Student: The target is the toxin RelE: MKVREVIAYKNYFEDFLMAQPRKVQDKIFKIIEAIETLERVPSNYLKSMEGTNGLYEARIQLASNIWRVFCFFDNGKLVILLNGFQKKTQKTPKNELEKALRLMNQYYQEKSNENGN

The starting nanobody, numbered sequentially, is: QVQLQESGGGLVQPGGSLRLSCAASGFTVSSYDMSWVRQAPGEGREWVSHISGGSGRTYYARSVKGRFTIARDNVKNTLYLLMDSLKSDDTAVYYCARGGSKSILKFRPEHWGQGTQVTVSS

Tutor: All structures and binding effects here are predictions, not measurements.

Student: What would you expect from the binder mutation H50F?

Tutor: Expect much weaker binding. H50, in CDR2, rests against target M18, and with phenylalanine there the candidate has no reliable bound pose. The site may need histidine's smaller ring or its polarity.

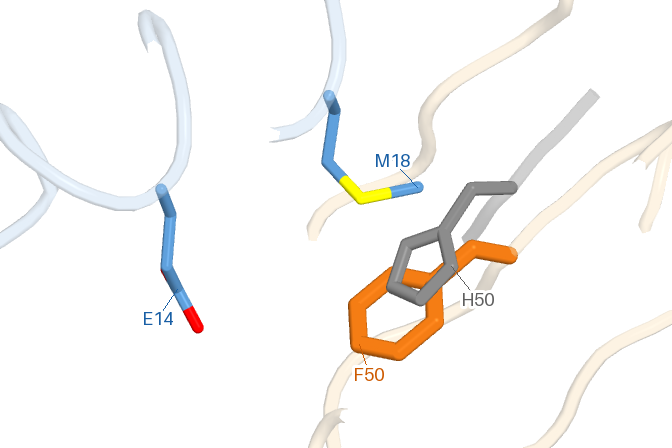
H50F near target E14 and M18, with the old side chain gray, the new one orange and target residues blue. Throughout, dashed lines are the polar contacts of just the one model drawn; the text follows the consensus of the predictions, so the two can differ.

Student: Would you keep or drop a candidate with I104V and L105M?

Tutor: Keep it; predicted binding improves, and it becomes the parent. In CDR3, I104 contacts target F13, I32 and L81. V104 retains F13 and I32, meets the target strand at V6, I7 and A8, and forms a backbone-to-backbone hydrogen bond with V6. L105 has no lasting contact, whereas flexible M105 reaches target helix residues F29, I32 and E33. Either mutation, or both, could supply the gain.

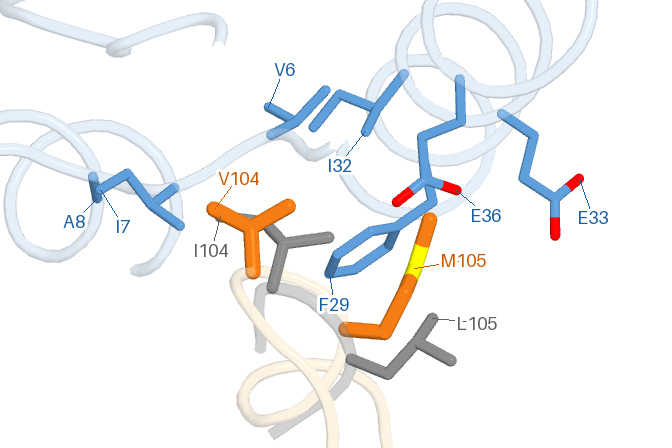
I104V and L105M near target V6, I7, A8, F29, I32 and E33.

Student: Explain what R57Q does to binding.

Tutor: It severely impairs predicted binding. R57, in CDR2, lies against target N11 and forms a salt bridge with D15. Glutamine is shorter and neutral, and the candidate cannot be placed confidently, suggesting that the charge pair matters.

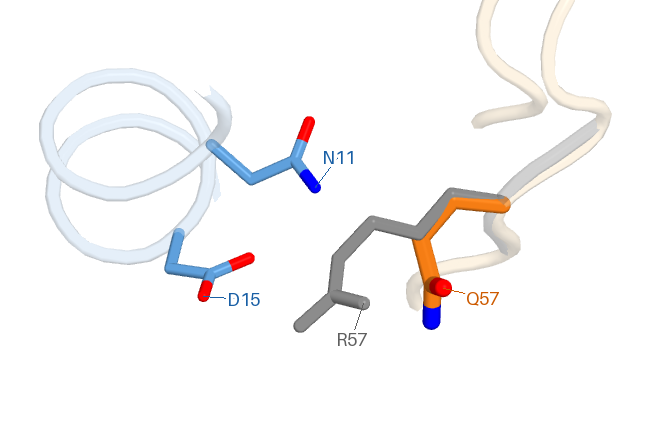
R57Q overlaid on the parent's pose, beside target N11 and D15.

Student: Is G53P an improvement?

Tutor: No, a large predicted regression. Neither residue at this CDR2 position steadily touches the target, so contacts don't explain it. Proline may restrict a loop shape that glycine allows.

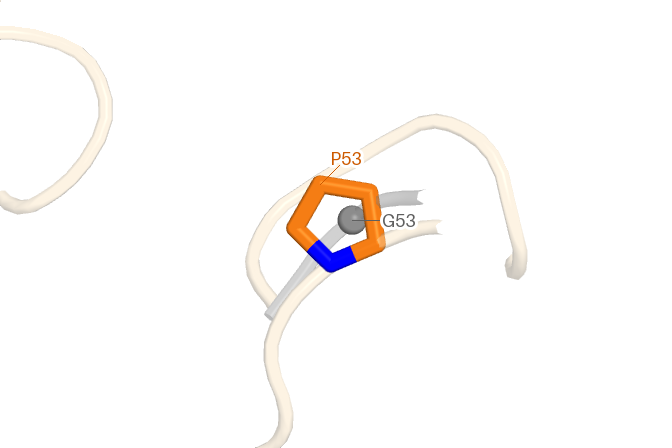
G53P, with no target residue near enough to draw.

Student: What would you expect from F107R?

Tutor: Expect far weaker binding. F107, in CDR3, sits among target helix residues F13, E14, L17 and F29. Arginine yields no convincing complex, probably because this largely hydrophobic patch accommodates a charge poorly.

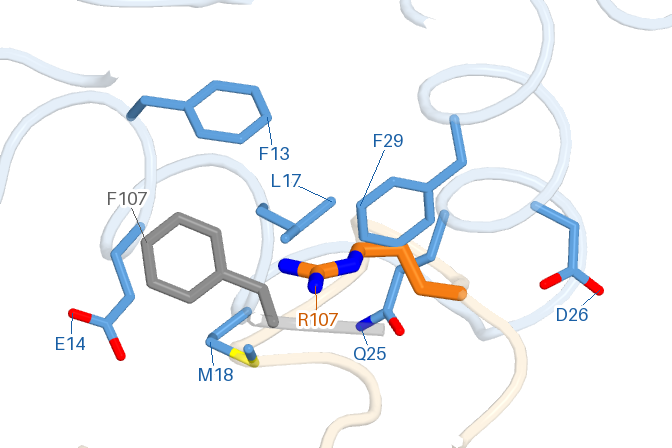
F107R overlaid on the parent's pose, among target F13, E14, L17 and F29.

Student: Would you keep H50V with S52H?

Tutor: Drop it; modelled binding suffers badly. In the parent's CDR2, H50 touches target M18 and S52 hydrogen-bonds to target E14. The candidate has no dependable pose. Valine may reach too little or histidine may crowd E14, but their effects can't be separated.

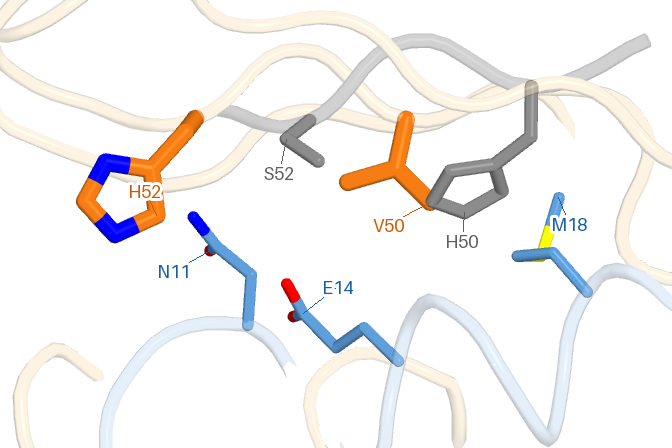
H50V and S52H near target N11, E14 and M18.

Student: Explain what H50W with F107V does.

Tutor: It greatly weakens predicted binding. The parent's H50 meets target M18, and its F107 covers the patch around target F13 and L17. The candidate's placement is uncertain. Tryptophan could overfill one site while valine underfills the other.

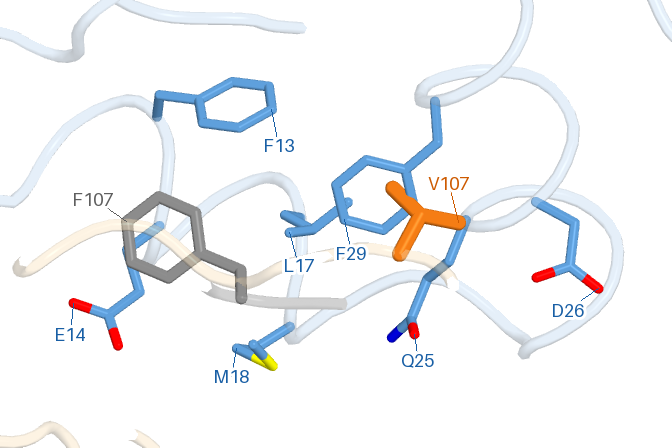
F107V overlaid on the parent's pose, near target F13, L17 and F29.

Student: Does R57N with S103W improve binding?

Tutor: No, it is computed to be much worse. Asparagine cannot reproduce R57's salt bridge to target D15, and tryptophan removes the CDR3 serine that hydrogen-bonds to target E5. No reliable pose emerges; lost charge and added bulk are both plausible causes.

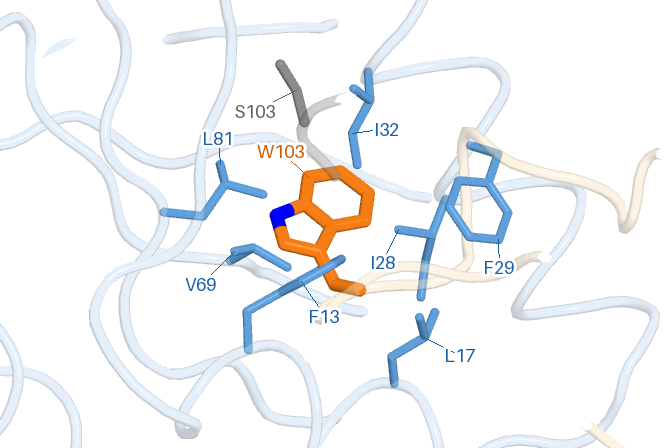
S103W overlaid on the parent's pose, near target F13, F29, I32 and L81.

Student: What would you expect from S103A with F107K?

Tutor: Expect a steep loss of binding. Alanine lacks the hydroxyl of S103, which bonds to target E5, and lysine brings charge to the hydrophobic patch that F107 covers. The pose is unresolved, as with F107R, though S103A may contribute too.

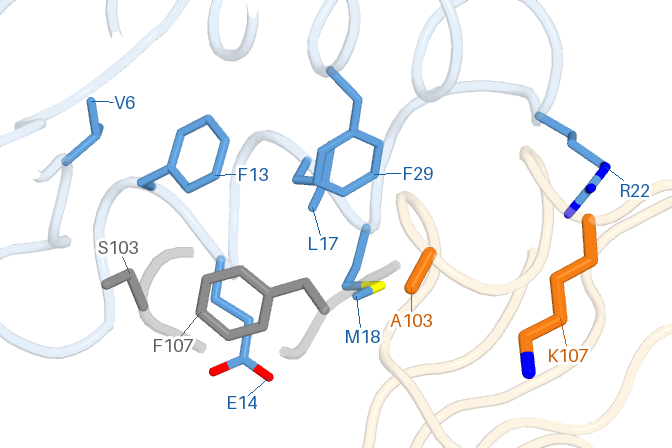
S103A and F107K overlaid on the parent's pose, near target V6, F13, L17 and F29.

Student: Would you keep or drop Y59R?

Tutor: Drop it; predicted binding falls sharply. Y59, in CDR2, hydrogen-bonds to target E14 and D15 while lying against both and M18. Arginine might seem suited to those acids, yet gives no trustworthy pose. Tyrosine's ring and hydroxyl apparently fit better than a flexible positive side chain.

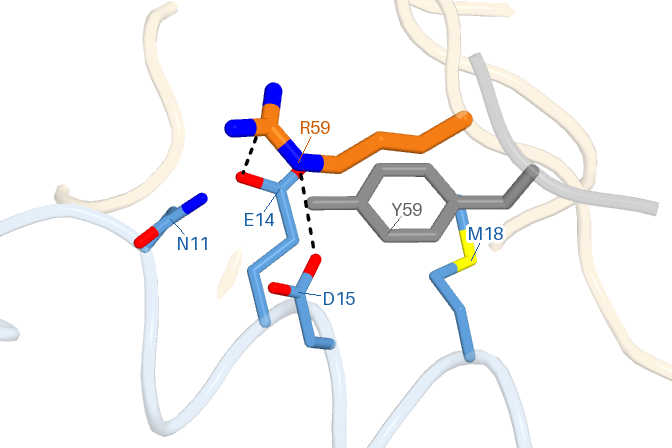
Y59R beside target N11, E14, D15 and M18.

Student: Explain what S52R with R108K does.

Tutor: It strongly impairs computed binding. R52 replaces serine's hydrogen bond to target E14 with a salt bridge. In CDR3, K108 preserves arginine's contact with target F29 and adds a salt bridge to E33. These contacts look favorable and don't explain the loss.

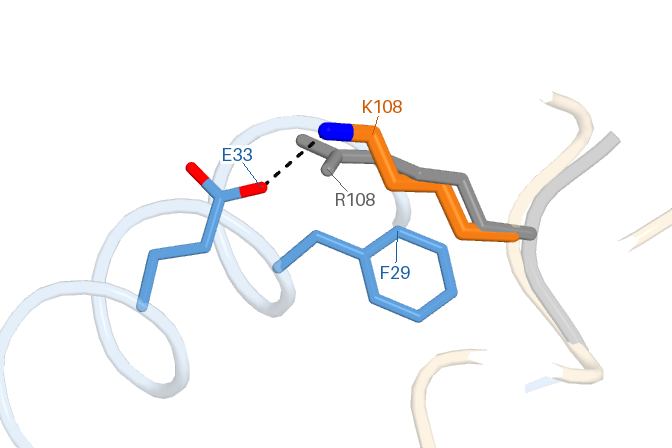
R108K beside target F29 and E33.

Student: Is H50Y with K102R an improvement?

Tutor: No, a major predicted regression. K102, in CDR3, has no steady partner, while H50 touches target M18. The candidate lacks a credible pose. Tyrosine is the likelier culprit given H50F, but K102R isn't tested alone.

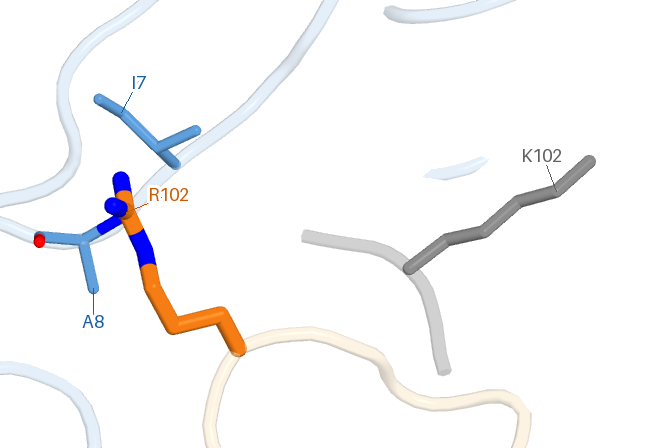
K102R overlaid on the parent's pose, near target I7 and A8.

Student: What would you expect from F107L?

Tutor: Expect much stronger binding; this becomes the parent, retaining V104 and M105. Leucine keeps the contacts with target F13, E14, L17 and F29 and adds M18. The binder's framework also gains: R45 meets target R22, and W47 touches target P21 and hydrogen-bonds to the Q20 backbone. Meanwhile, binder Y59 loses its hydrogen bond to E14, and V104 leaves target I7 and A8. A smaller but still hydrophobic side chain may let the whole binder settle differently.

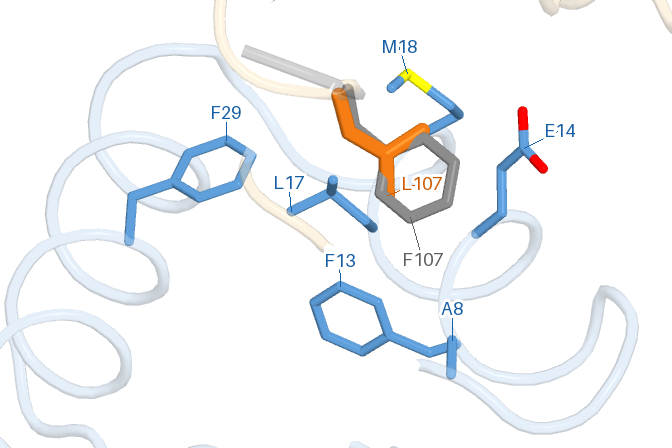
F107L among target F13, E14, L17, M18 and F29.

Student: Would you keep L107A with R108E?

Tutor: Drop it; predicted binding suffers greatly. Alanine removes most of the side chain filling the hydrophobic patch. In this parent, R108 touches target F29 and forms a salt bridge with E33, which glutamate could repel. Either change might explain why no clear pose emerges.

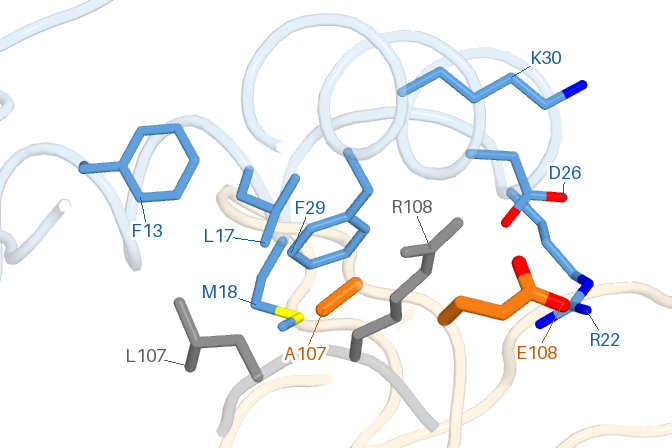
L107A and R108E overlaid on the parent's pose, near target F13, L17, M18 and F29.

Student: Explain what L107F with R108W does.

Tutor: It sharply reduces modelled binding. F107 gains target A8 but loses M18 and F29, while W108 contacts target F13, L17 and F29 without the E33 salt bridge. Binder Y59 regains its bond to E14, but R45, W47 and V104 lose target R22, P21 and L81, respectively. Undoing F107L probably hurts; tryptophan's share is unclear.

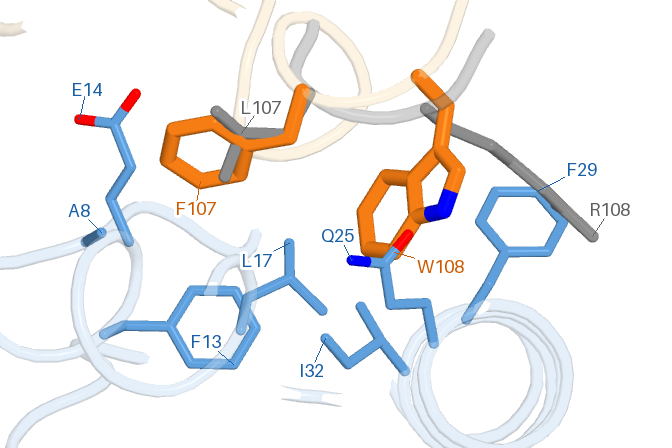
L107F and R108W near target A8, F13, L17 and F29.

Student: Does H50L with R108F improve binding?

Tutor: No, it is predicted to be far worse. Leucine replaces the histidine against target M18, and phenylalanine cannot pair with target E33 as arginine does. With no reliable pose, neither mutation can be singled out.

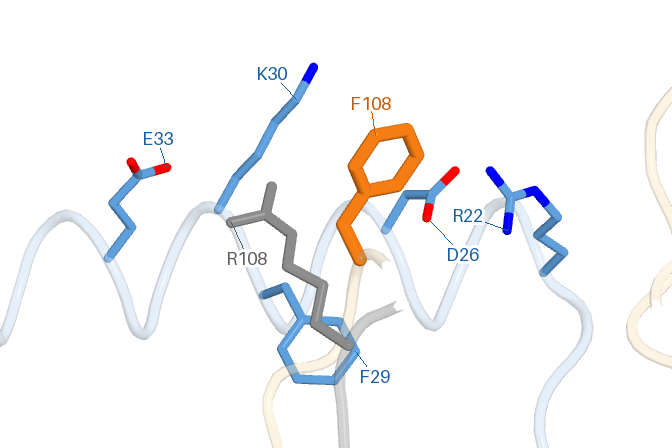
R108F overlaid on the parent's pose, near target F29, K30 and E33.

Student: What would you expect from M105S with R108F?

Tutor: Expect much weaker binding. M105 spans target F29, I32, E33 and E36, whereas short, polar serine holds none of them. F108 touches target L17 and F29 but gives up the salt bridge. Binder R45, W47 and V104 also lose target R22, P21 and L81, respectively, suggesting that the pair disturbs the wider fit.

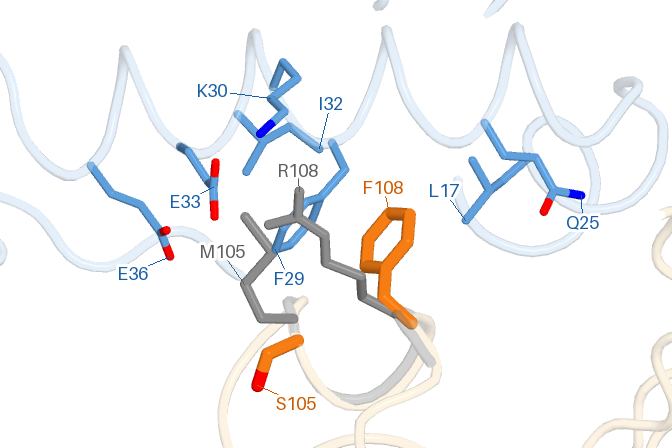
M105S and R108F near target L17, F29, I32, E33 and E36.

Student: Would you keep R57Q on the current parent?

Tutor: Drop it; predicted binding again falls steeply. R57 still contacts target N11 and pairs with D15, and glutamine again leaves the pose uncertain. L107 apparently cannot compensate.

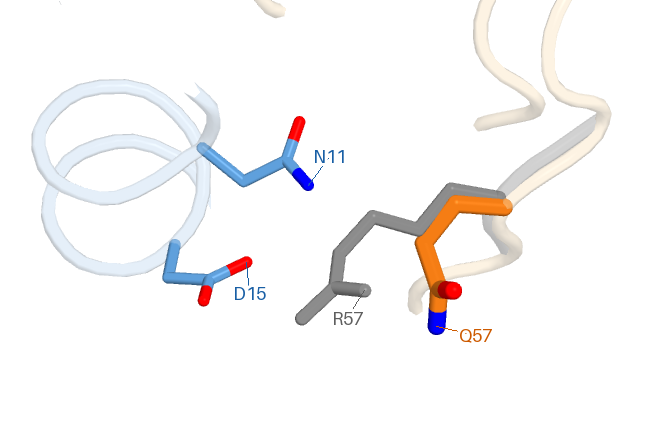
R57Q overlaid on the current parent's pose, beside target N11 and D15.

Student: Which candidate ranks best overall?

Tutor: The one carrying I104V, L105M and F107L, predicted to bind far better than the start: QVQLQESGGGLVQPGGSLRLSCAASGFTVSSYDMSWVRQAPGEGREWVSHISGGSGRTYYARSVKGRFTIARDNVKNTLYLLMDSLKSDDTAVYYCARGGSKSVMKLRPEHWGQGTQVTVSS

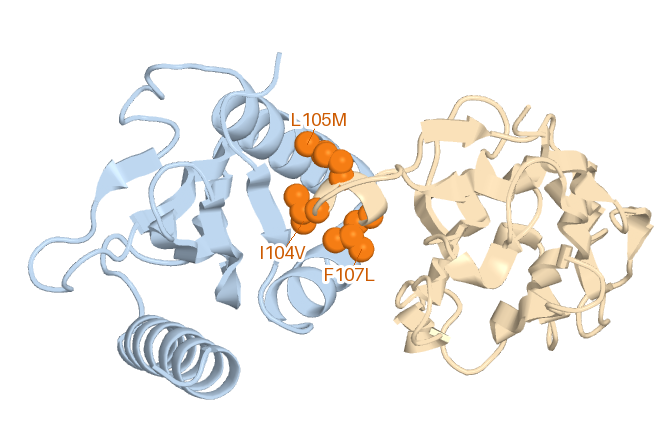
The final complex, with RelE pale blue, the binder pale orange and side chains that differ from the start as orange spheres.

Student: What does this target want from a binder?

Tutor: In CDR3, the predictions favor moderately sized hydrophobic side chains: V104 against the target strand at V6, M105 along the helix bearing F29 and I32, and L107 among target F13, L17, M18 and F29. Beside them, binder R108 pairs with target E33, though its role is never isolated.

In CDR2, they favor H50 against target M18, small S52 bonding to E14, positive R57 paired with D15, and Y59 lying across that same helix. Framework R45, W47 and W112 extend the interface around target R22.

They disfavor charge at binder position 107, phenylalanine at 50, proline at 53, arginine at 59 and losing the arginine at 57. Paired mutations also caution against very small residues at 105 or 107 and bulky ones at 52. Extra salt bridges alone are no assurance of better predicted binding.